Researcher: The target is the bacterial phosphocarrier protein HPr: MLSQEITIVNRLGLHARAAAQLVRMANEYPCDINLDKDGQISNAKSVMEVLMLGATSGTSLKISANGEKEDEALKAIIELFEARFNELE

The starting design is a 64-residue minibinder: SPADEARERKKALVLRDMQDYLRDYQREDSSSAADLDNIRSLKSNVRNLEDGQASHRAEVAARQ

Folding the sequences together gives this model.
Amino acid sequence: MLSQEITIVNRLGLHARAAAQLVRMANEYPCDINLDKDGQISNAKSVMEVLMLGATSGTSLKISANGEKEDEALKAIIELFEARFNELE
Amino acid sequence: SPADEARERKKALVLRDMQDYLRDYQREDSSSAADLDNIRSLKSNVRNLEDGQASHRAEVAARQ
């Protein structure tokens, strides 16, 4: 299992558009992928669980990937966060 | 319970966020295969939440 903390940098946070991109990316990998916000654990492959986090801009999350291709999954997800979910701000 | 009502309120807020995104999506010029899959998934989740809210309202009404 690999994990890394990341801070949300896009202005709107994990709103519906950003969550949909995250969920699609996570579903490309066979490993378990979870987001931890202050002890609230959400399955990154479920758009409902991701949205229920209510994670706003500036929120820190711990992203974990456990299983086959966990290295690739974690790297891809971190890159998506760092790219602001392809939003201009 | 208060906890159940808080969770239902949060589900309602999430539902509105998804509905707003889907409405605004129809106004954008860009369309990709990834966006279309995401839109299909969101529409399914919206329908499931709407059905669940209807069932919850009926259950609450039956208790009164």

How does it sit on the target?

Modeller: All structures and outcomes here are computed, not measured. On the binder's first helix, K10 and D17 hydrogen-bond to the backbone of target M52 and A16, respectively. K11, V14 and M18 cover the target's hydrophobic M48, L51 and M52, while Y21 rests on target A16 and R17. On the second helix, A34 touches target R24, and D37 forms a salt bridge with it. N38 meets target A20, L42 and N45 meet target V47, and L49 lies against target M48.

Researcher: Does the binder variant R7→Q + M18→W bind less well than the start?

Modeller: Yes, it is predicted to bind less well. On the first helix, R7 only grazes target M52, while M18 packs against target L51. A rigid indole may not fit where flexible methionine does, but the variant has no reliable pose to check.

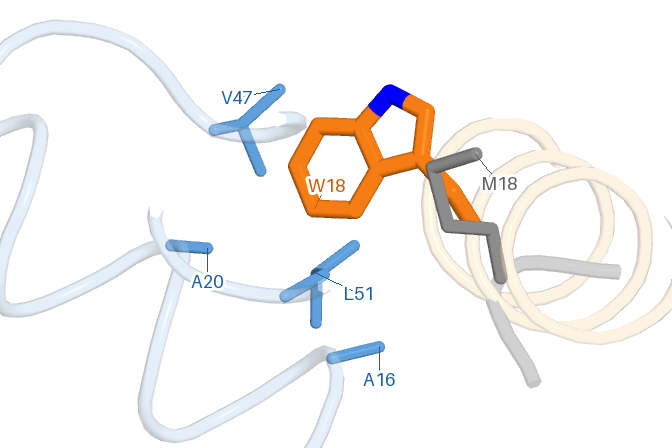
Binder M18→W, with the old side chain gray, the new one orange, and target A16, A20, V47 and L51 blue. The close-ups each come from a single predicted structure, whose polar contacts are dashed; some don't hold up in repeat predictions, and the text doesn't count them.

Researcher: True or false: V14→Y + Y21→E would cost some binding.

Modeller: True, the prediction is a loss. The new contacts are uncertain. Tyrosine may crowd valine's place against target M48 and L51, and glutamate removes the ring covering target A16 and R17.

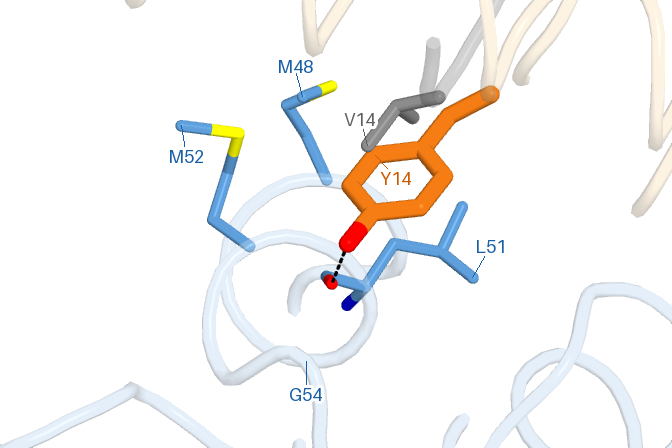
Binder V14→Y beside target M48, L51, M52 and G54.

Researcher: Would N38→H + L42→R be a gain or a loss?

Modeller: A predicted loss, with no dependable placement. The original second-helix residues touch target A20 and V47, nonpolar side chains that may be poor partners for a bulkier polar ring and a positive charge.

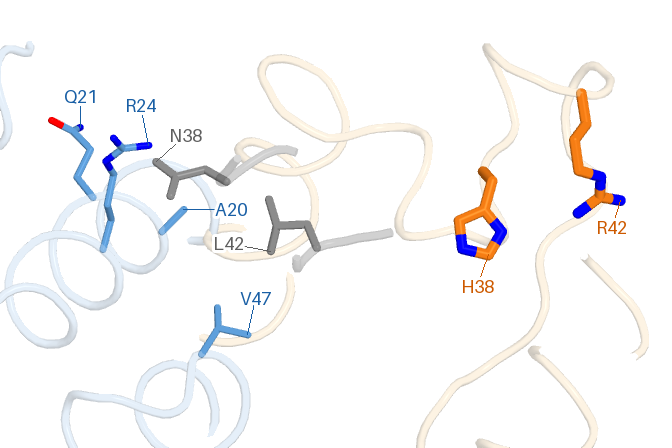
Binder N38→H + L42→R laid onto the earlier pose, with target A20, Q21, R24 and V47.

Researcher: I'm curious whether V14→N + N45→I leaves the target bound more firmly.

Modeller: No, less firmly in the model. Isoleucine looks compatible with target V47, which N45 touches, but asparagine would bring a polar amide to target M48 and L51. That may be the cost, though the pose is unresolved.

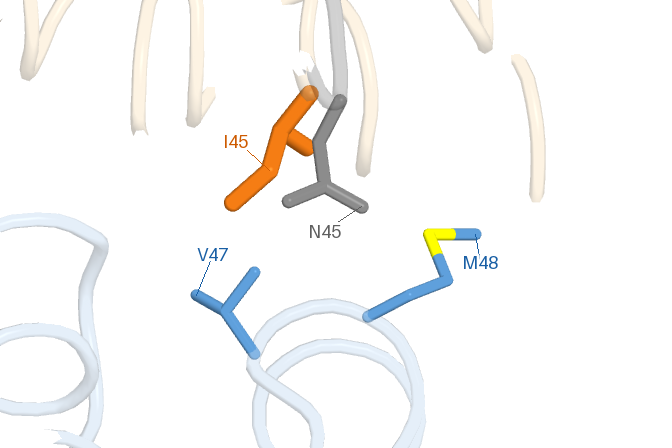
Binder N45→I laid onto the earlier pose, with target V47 and M48.

Researcher: Does R7→K + A33→M bind less well than the start?

Modeller: No, about as well by prediction. Lysine keeps the charge and brushes target M52 as arginine does, while position 33 on the second helix makes no lasting contact either way. Neither swap is kept.

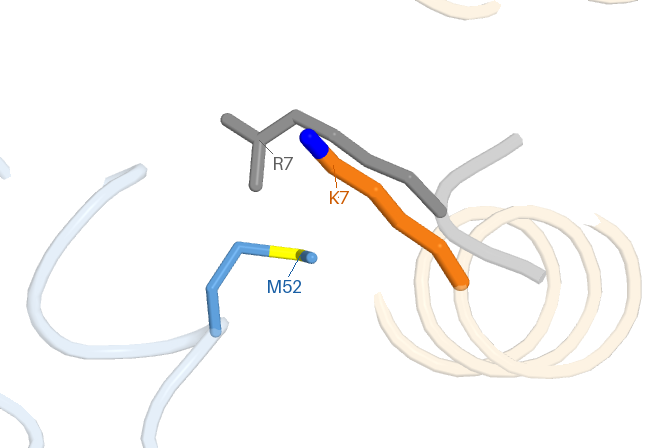
Binder R7→K beside target M52.

Researcher: True or false: D17→M + Y21→W would weaken binding.

Modeller: True, modelled binding drops, and no clear pose emerges. Methionine cannot reproduce aspartate's hydrogen bond to the backbone of target A16, and tryptophan may fit against target A16 and R17 less neatly than tyrosine.

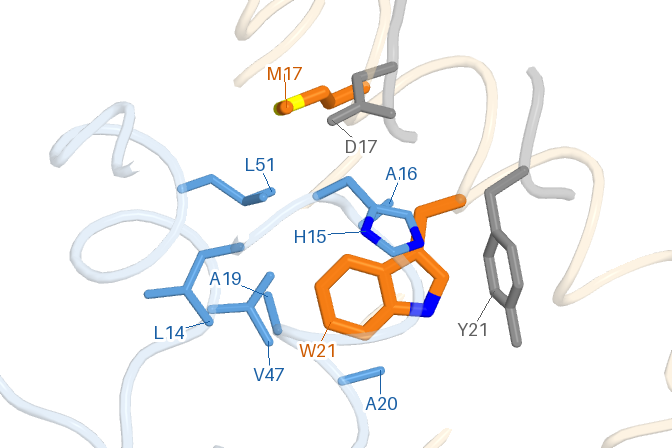
Binder D17→M + Y21→W among target residues including H15, A16, A20 and L51.

Researcher: Is Y21→W + A34→W a gain or a loss?

Modeller: A computed loss. Each helix gains bulk, where Y21 meets target A16 and R17 and where A34 meets target R24. Crowding is plausible, but there is no trustworthy structure to show it.

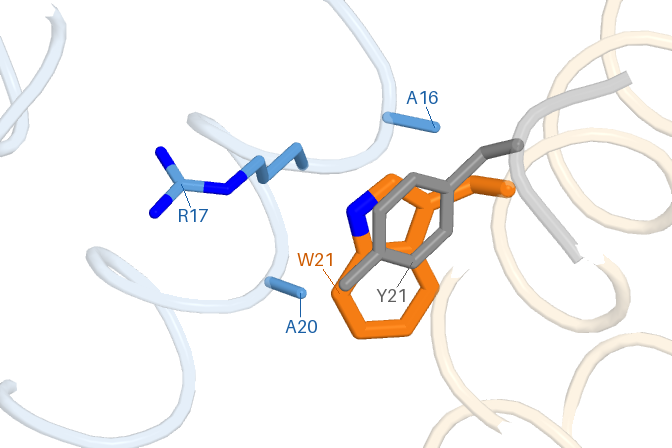
Binder Y21→W beside target A16, R17 and A20.

Researcher: Would K10→V + D17→L hold the target more firmly?

Modeller: No, a weaker hold is expected. Neither new side chain can hydrogen-bond, so the first helix presumably loses its links to the backbone of target M52 and A16. Where it then sits is uncertain.

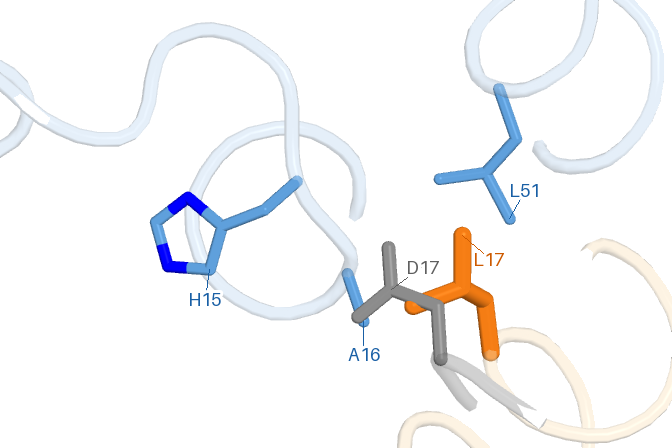
Binder D17→L beside target H15, A16 and L51.

Researcher: Does N38→R + L49→V bind less well?

Modeller: Yes, less well in the prediction, which settles on no pose. Arginine replaces a contact with target A20 and could repel nearby target R24, while valine may fall short of target M48, which leucine reaches.

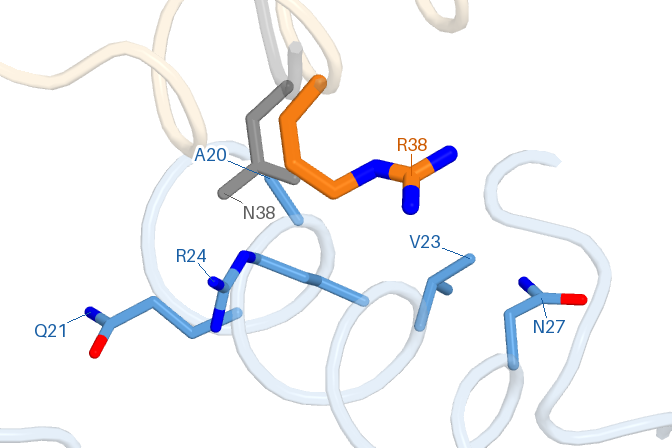
Binder N38→R near target A20, Q21, V23, R24 and N27.

Researcher: True or false: K10→A + Y21→H would cost binding.

Modeller: True, predicted binding falls. The variant cannot be placed reliably, but alanine lacks the amine that bonds to target M52's backbone, and histidine may cover target A16 and R17 less well. The start remains the best design so far.

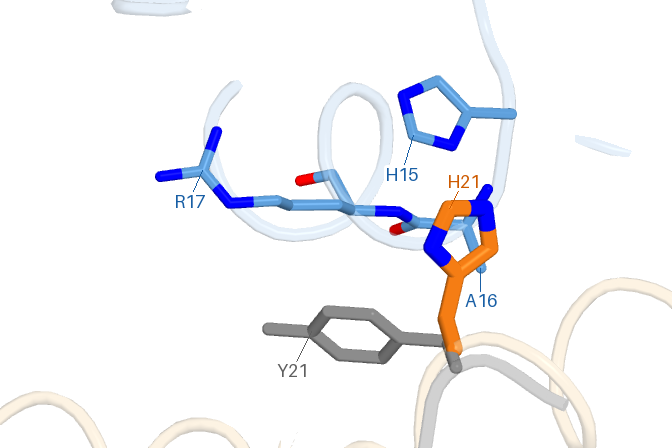
Binder Y21→H laid onto the earlier pose, with target H15, A16 and R17.

Researcher: Would K11→F + S55→R be a gain or a loss?

Modeller: A large predicted gain. Like lysine, F11 lies against target M48 and M52, but an uncharged aromatic ring probably suits those methionines better. R55, on the second helix, just grazes target M48, where serine has no steady contact. That points toward F11, though the swaps aren't separated.

The pose also shifts: binder M18 moves from target L51 to A16, binder L49 picks up target L51, and binder N38 leaves target A20 to hydrogen-bond with target R24. Both swaps carry forward.

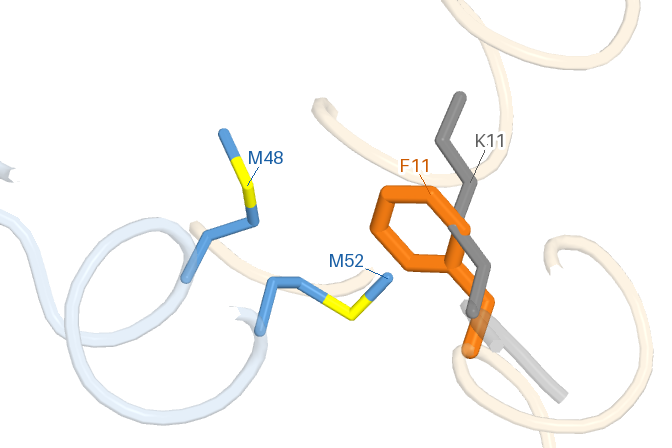
Binder K11→F beside target M48 and M52.

Researcher: I'm curious whether adding S41→F + N48→E binds the target more firmly than the best design so far.

Modeller: Yes, more firmly, as modelled. On the second helix, S41 hardly reaches target R24, whereas F41 spreads across target A20, V23 and R24. Binder N48 already touches target V47 and bonds to target M48's backbone. E48 hydrogen-bonds to target S46 and the backbones of V47 and M48, nestling against all three. A target helix begins there, and its exposed amides probably welcome a carboxylate. Binder N38 loses its hold on target R24, but both swaps are kept, and either could drive the gain.

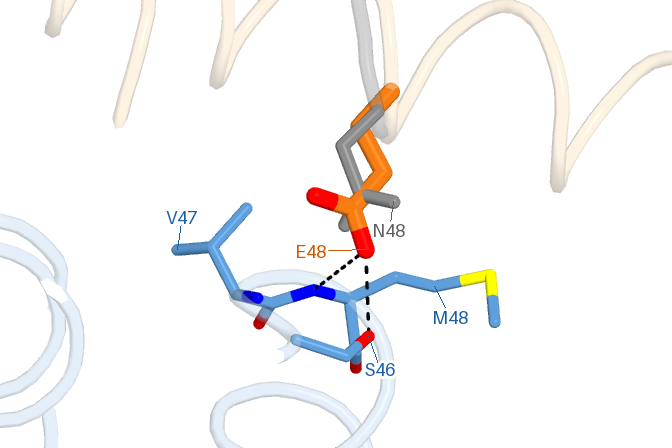
Binder N48→E beside target S46, V47 and M48.

Researcher: Does L42→I + E48→R bind less well than that design?

Modeller: Yes, far less well by prediction. I42 rests more fully on target A20 than leucine does, but R48 loses all of glutamate's contacts with target S46, V47 and M48. Arginine cannot accept hydrogen bonds from those amides, a likely reason. The pose shifts too, separating binder M18 from target A16 and binder L49 from target L51.

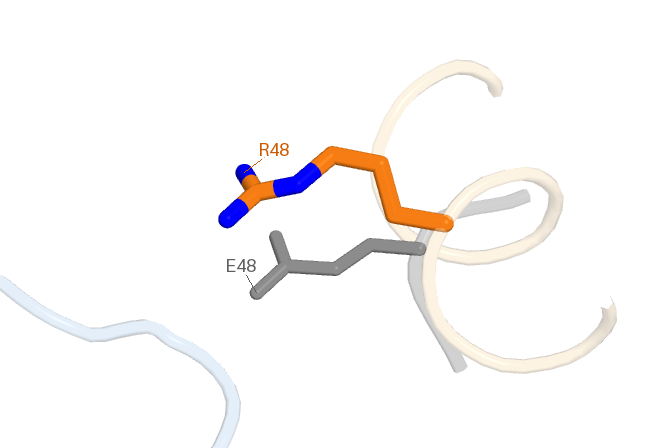
Binder E48→R, with the old binder laid onto the new pose and no target residue close enough to draw.

Researcher: True or false: K10→I + V14→M would cost binding.

Modeller: True, computed binding declines. M14 extends valine's contact with target L51 to M52. I10 still touches target M52 but loses the backbone hydrogen bond, and binder R7 and F11 come off that methionine. Added packing, including some at target A20, apparently doesn't compensate.

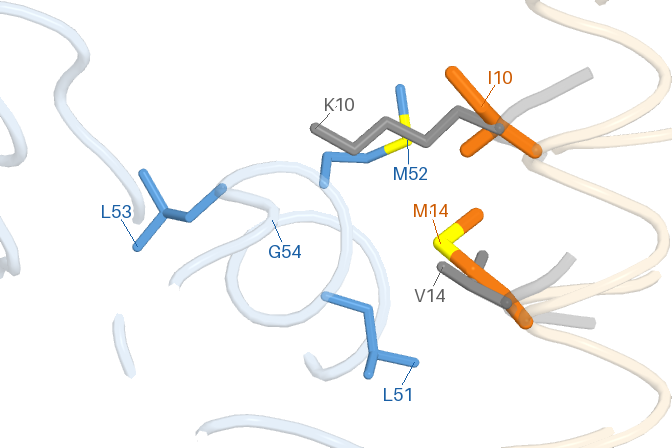
Binder K10→I + V14→M beside target L51, M52, L53 and G54.

Researcher: Is D17→W + F41→Y a gain or a loss?

Modeller: A loss in the model. W17 leans on target H15, giving up aspartate's bond to target A16. Y41 gains hydrogen bonds to the backbone of target A20 and R24 but loses phenylalanine's contact with target V23. Either sacrifice could matter.

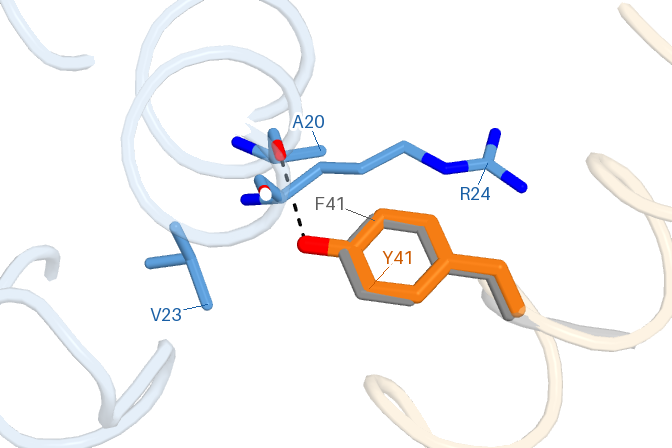
Binder F41→Y beside target A20, V23 and R24.

Researcher: Might N38→W + E48→Y leave the target bound more firmly?

Modeller: No, less firmly, the prediction says. W38 covers target A20, Q21 and R24, where asparagine only skims R24. Y48 stays against target V47 and M48 but makes none of glutamate's hydrogen bonds, which seem worth more than the added surface.

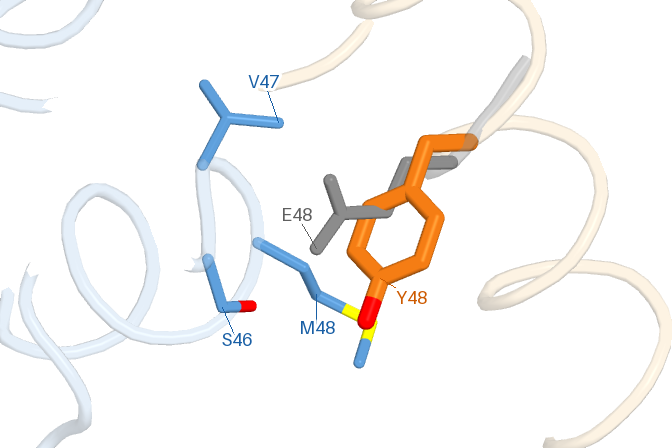
Binder E48→Y beside target S46, V47 and M48.

Researcher: Does D37→E + N45→L bind less well than the best design so far?

Modeller: No, predicted binding is about the same. The longer E37 loses the salt bridge to target R24, though binder N38 regains a hydrogen bond there. L45 keeps asparagine's contact with target V47 and adds target A20. These changes may cancel out, and neither swap is kept.

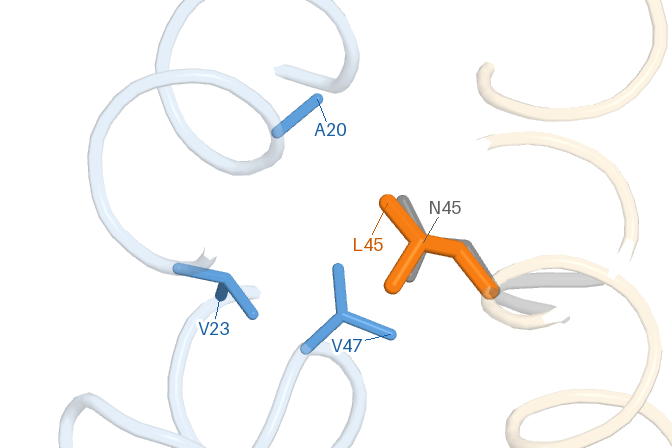
Binder N45→L beside target A20, V23 and V47.

Researcher: True or false: K10→L + N45→H would cost binding.

Modeller: True, a loss is expected. L10 touches target M52 without lysine's hydrogen bond. H45 stays on target V47, bonds to its backbone and reaches target S46, while binder E48 loses its own bond to V47 and its packing against both. Histidine may be competing with glutamate for that site.

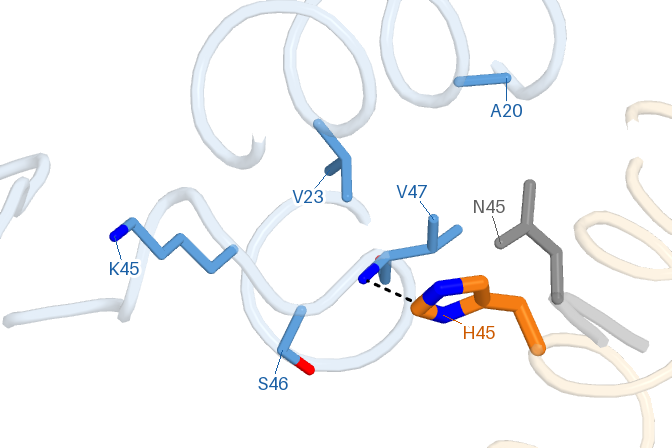
Binder N45→H near target A20, V23, K45, S46 and V47.

Researcher: Would F41→H + E48→P be a gain or a loss?

Modeller: A large predicted loss. The pose shifts, and H41 abandons target A20, V23 and R24, merely brushing target M48. P48 keeps none of glutamate's contacts, and binder F11 slips off target M48. Histidine is probably too polar for phenylalanine's patch, and proline may distort the second helix.

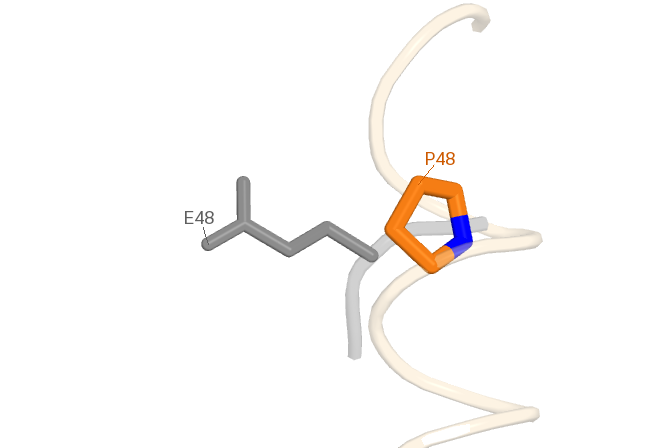
Binder E48→P, with the old binder laid onto the new pose and no target residue near enough to show.

Researcher: Which design comes out best across the rounds?

Modeller: The one carrying K11→F + S41→F + N48→E + S55→R: SPADEARERKFALVLRDMQDYLRDYQREDSSSAADLDNIRFLKSNVRELEDGQARHRAEVAARQ

Its interface is modelled with confidence, and it is predicted to bind far better than the start.

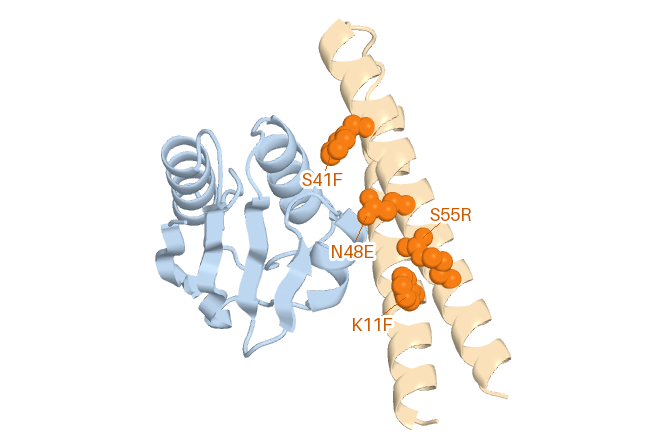
The final complex, with the target pale blue, the binder pale orange, and its changed side chains F11, F41, E48 and R55 as orange spheres.

Researcher: So what does this target want from a binder?

Modeller: The predictions favor hydrophobic packing held in place by hydrogen bonds to the target's backbone. Binder F11, V14 and L49 cover the target's M48, L51 and M52 patch, F41 spans target A20, V23 and R24, and M18 and Y21 rest on target A16. The polar anchors are binder K10, donating to target M52, binder D17, accepting from target A16, and binder E48, accepting from target S46, V47 and M48.

Binder positions 7, 33, 37 and 45 allow some variation. The swaps come in pairs, so individual roles are inferred, but the predictions disfavor trading the polar anchors for hydrophobic contact, putting arginine or proline at binder position 48, making F41 more polar, enlarging N38, or replacing V14 and Y21 with the alternatives tried.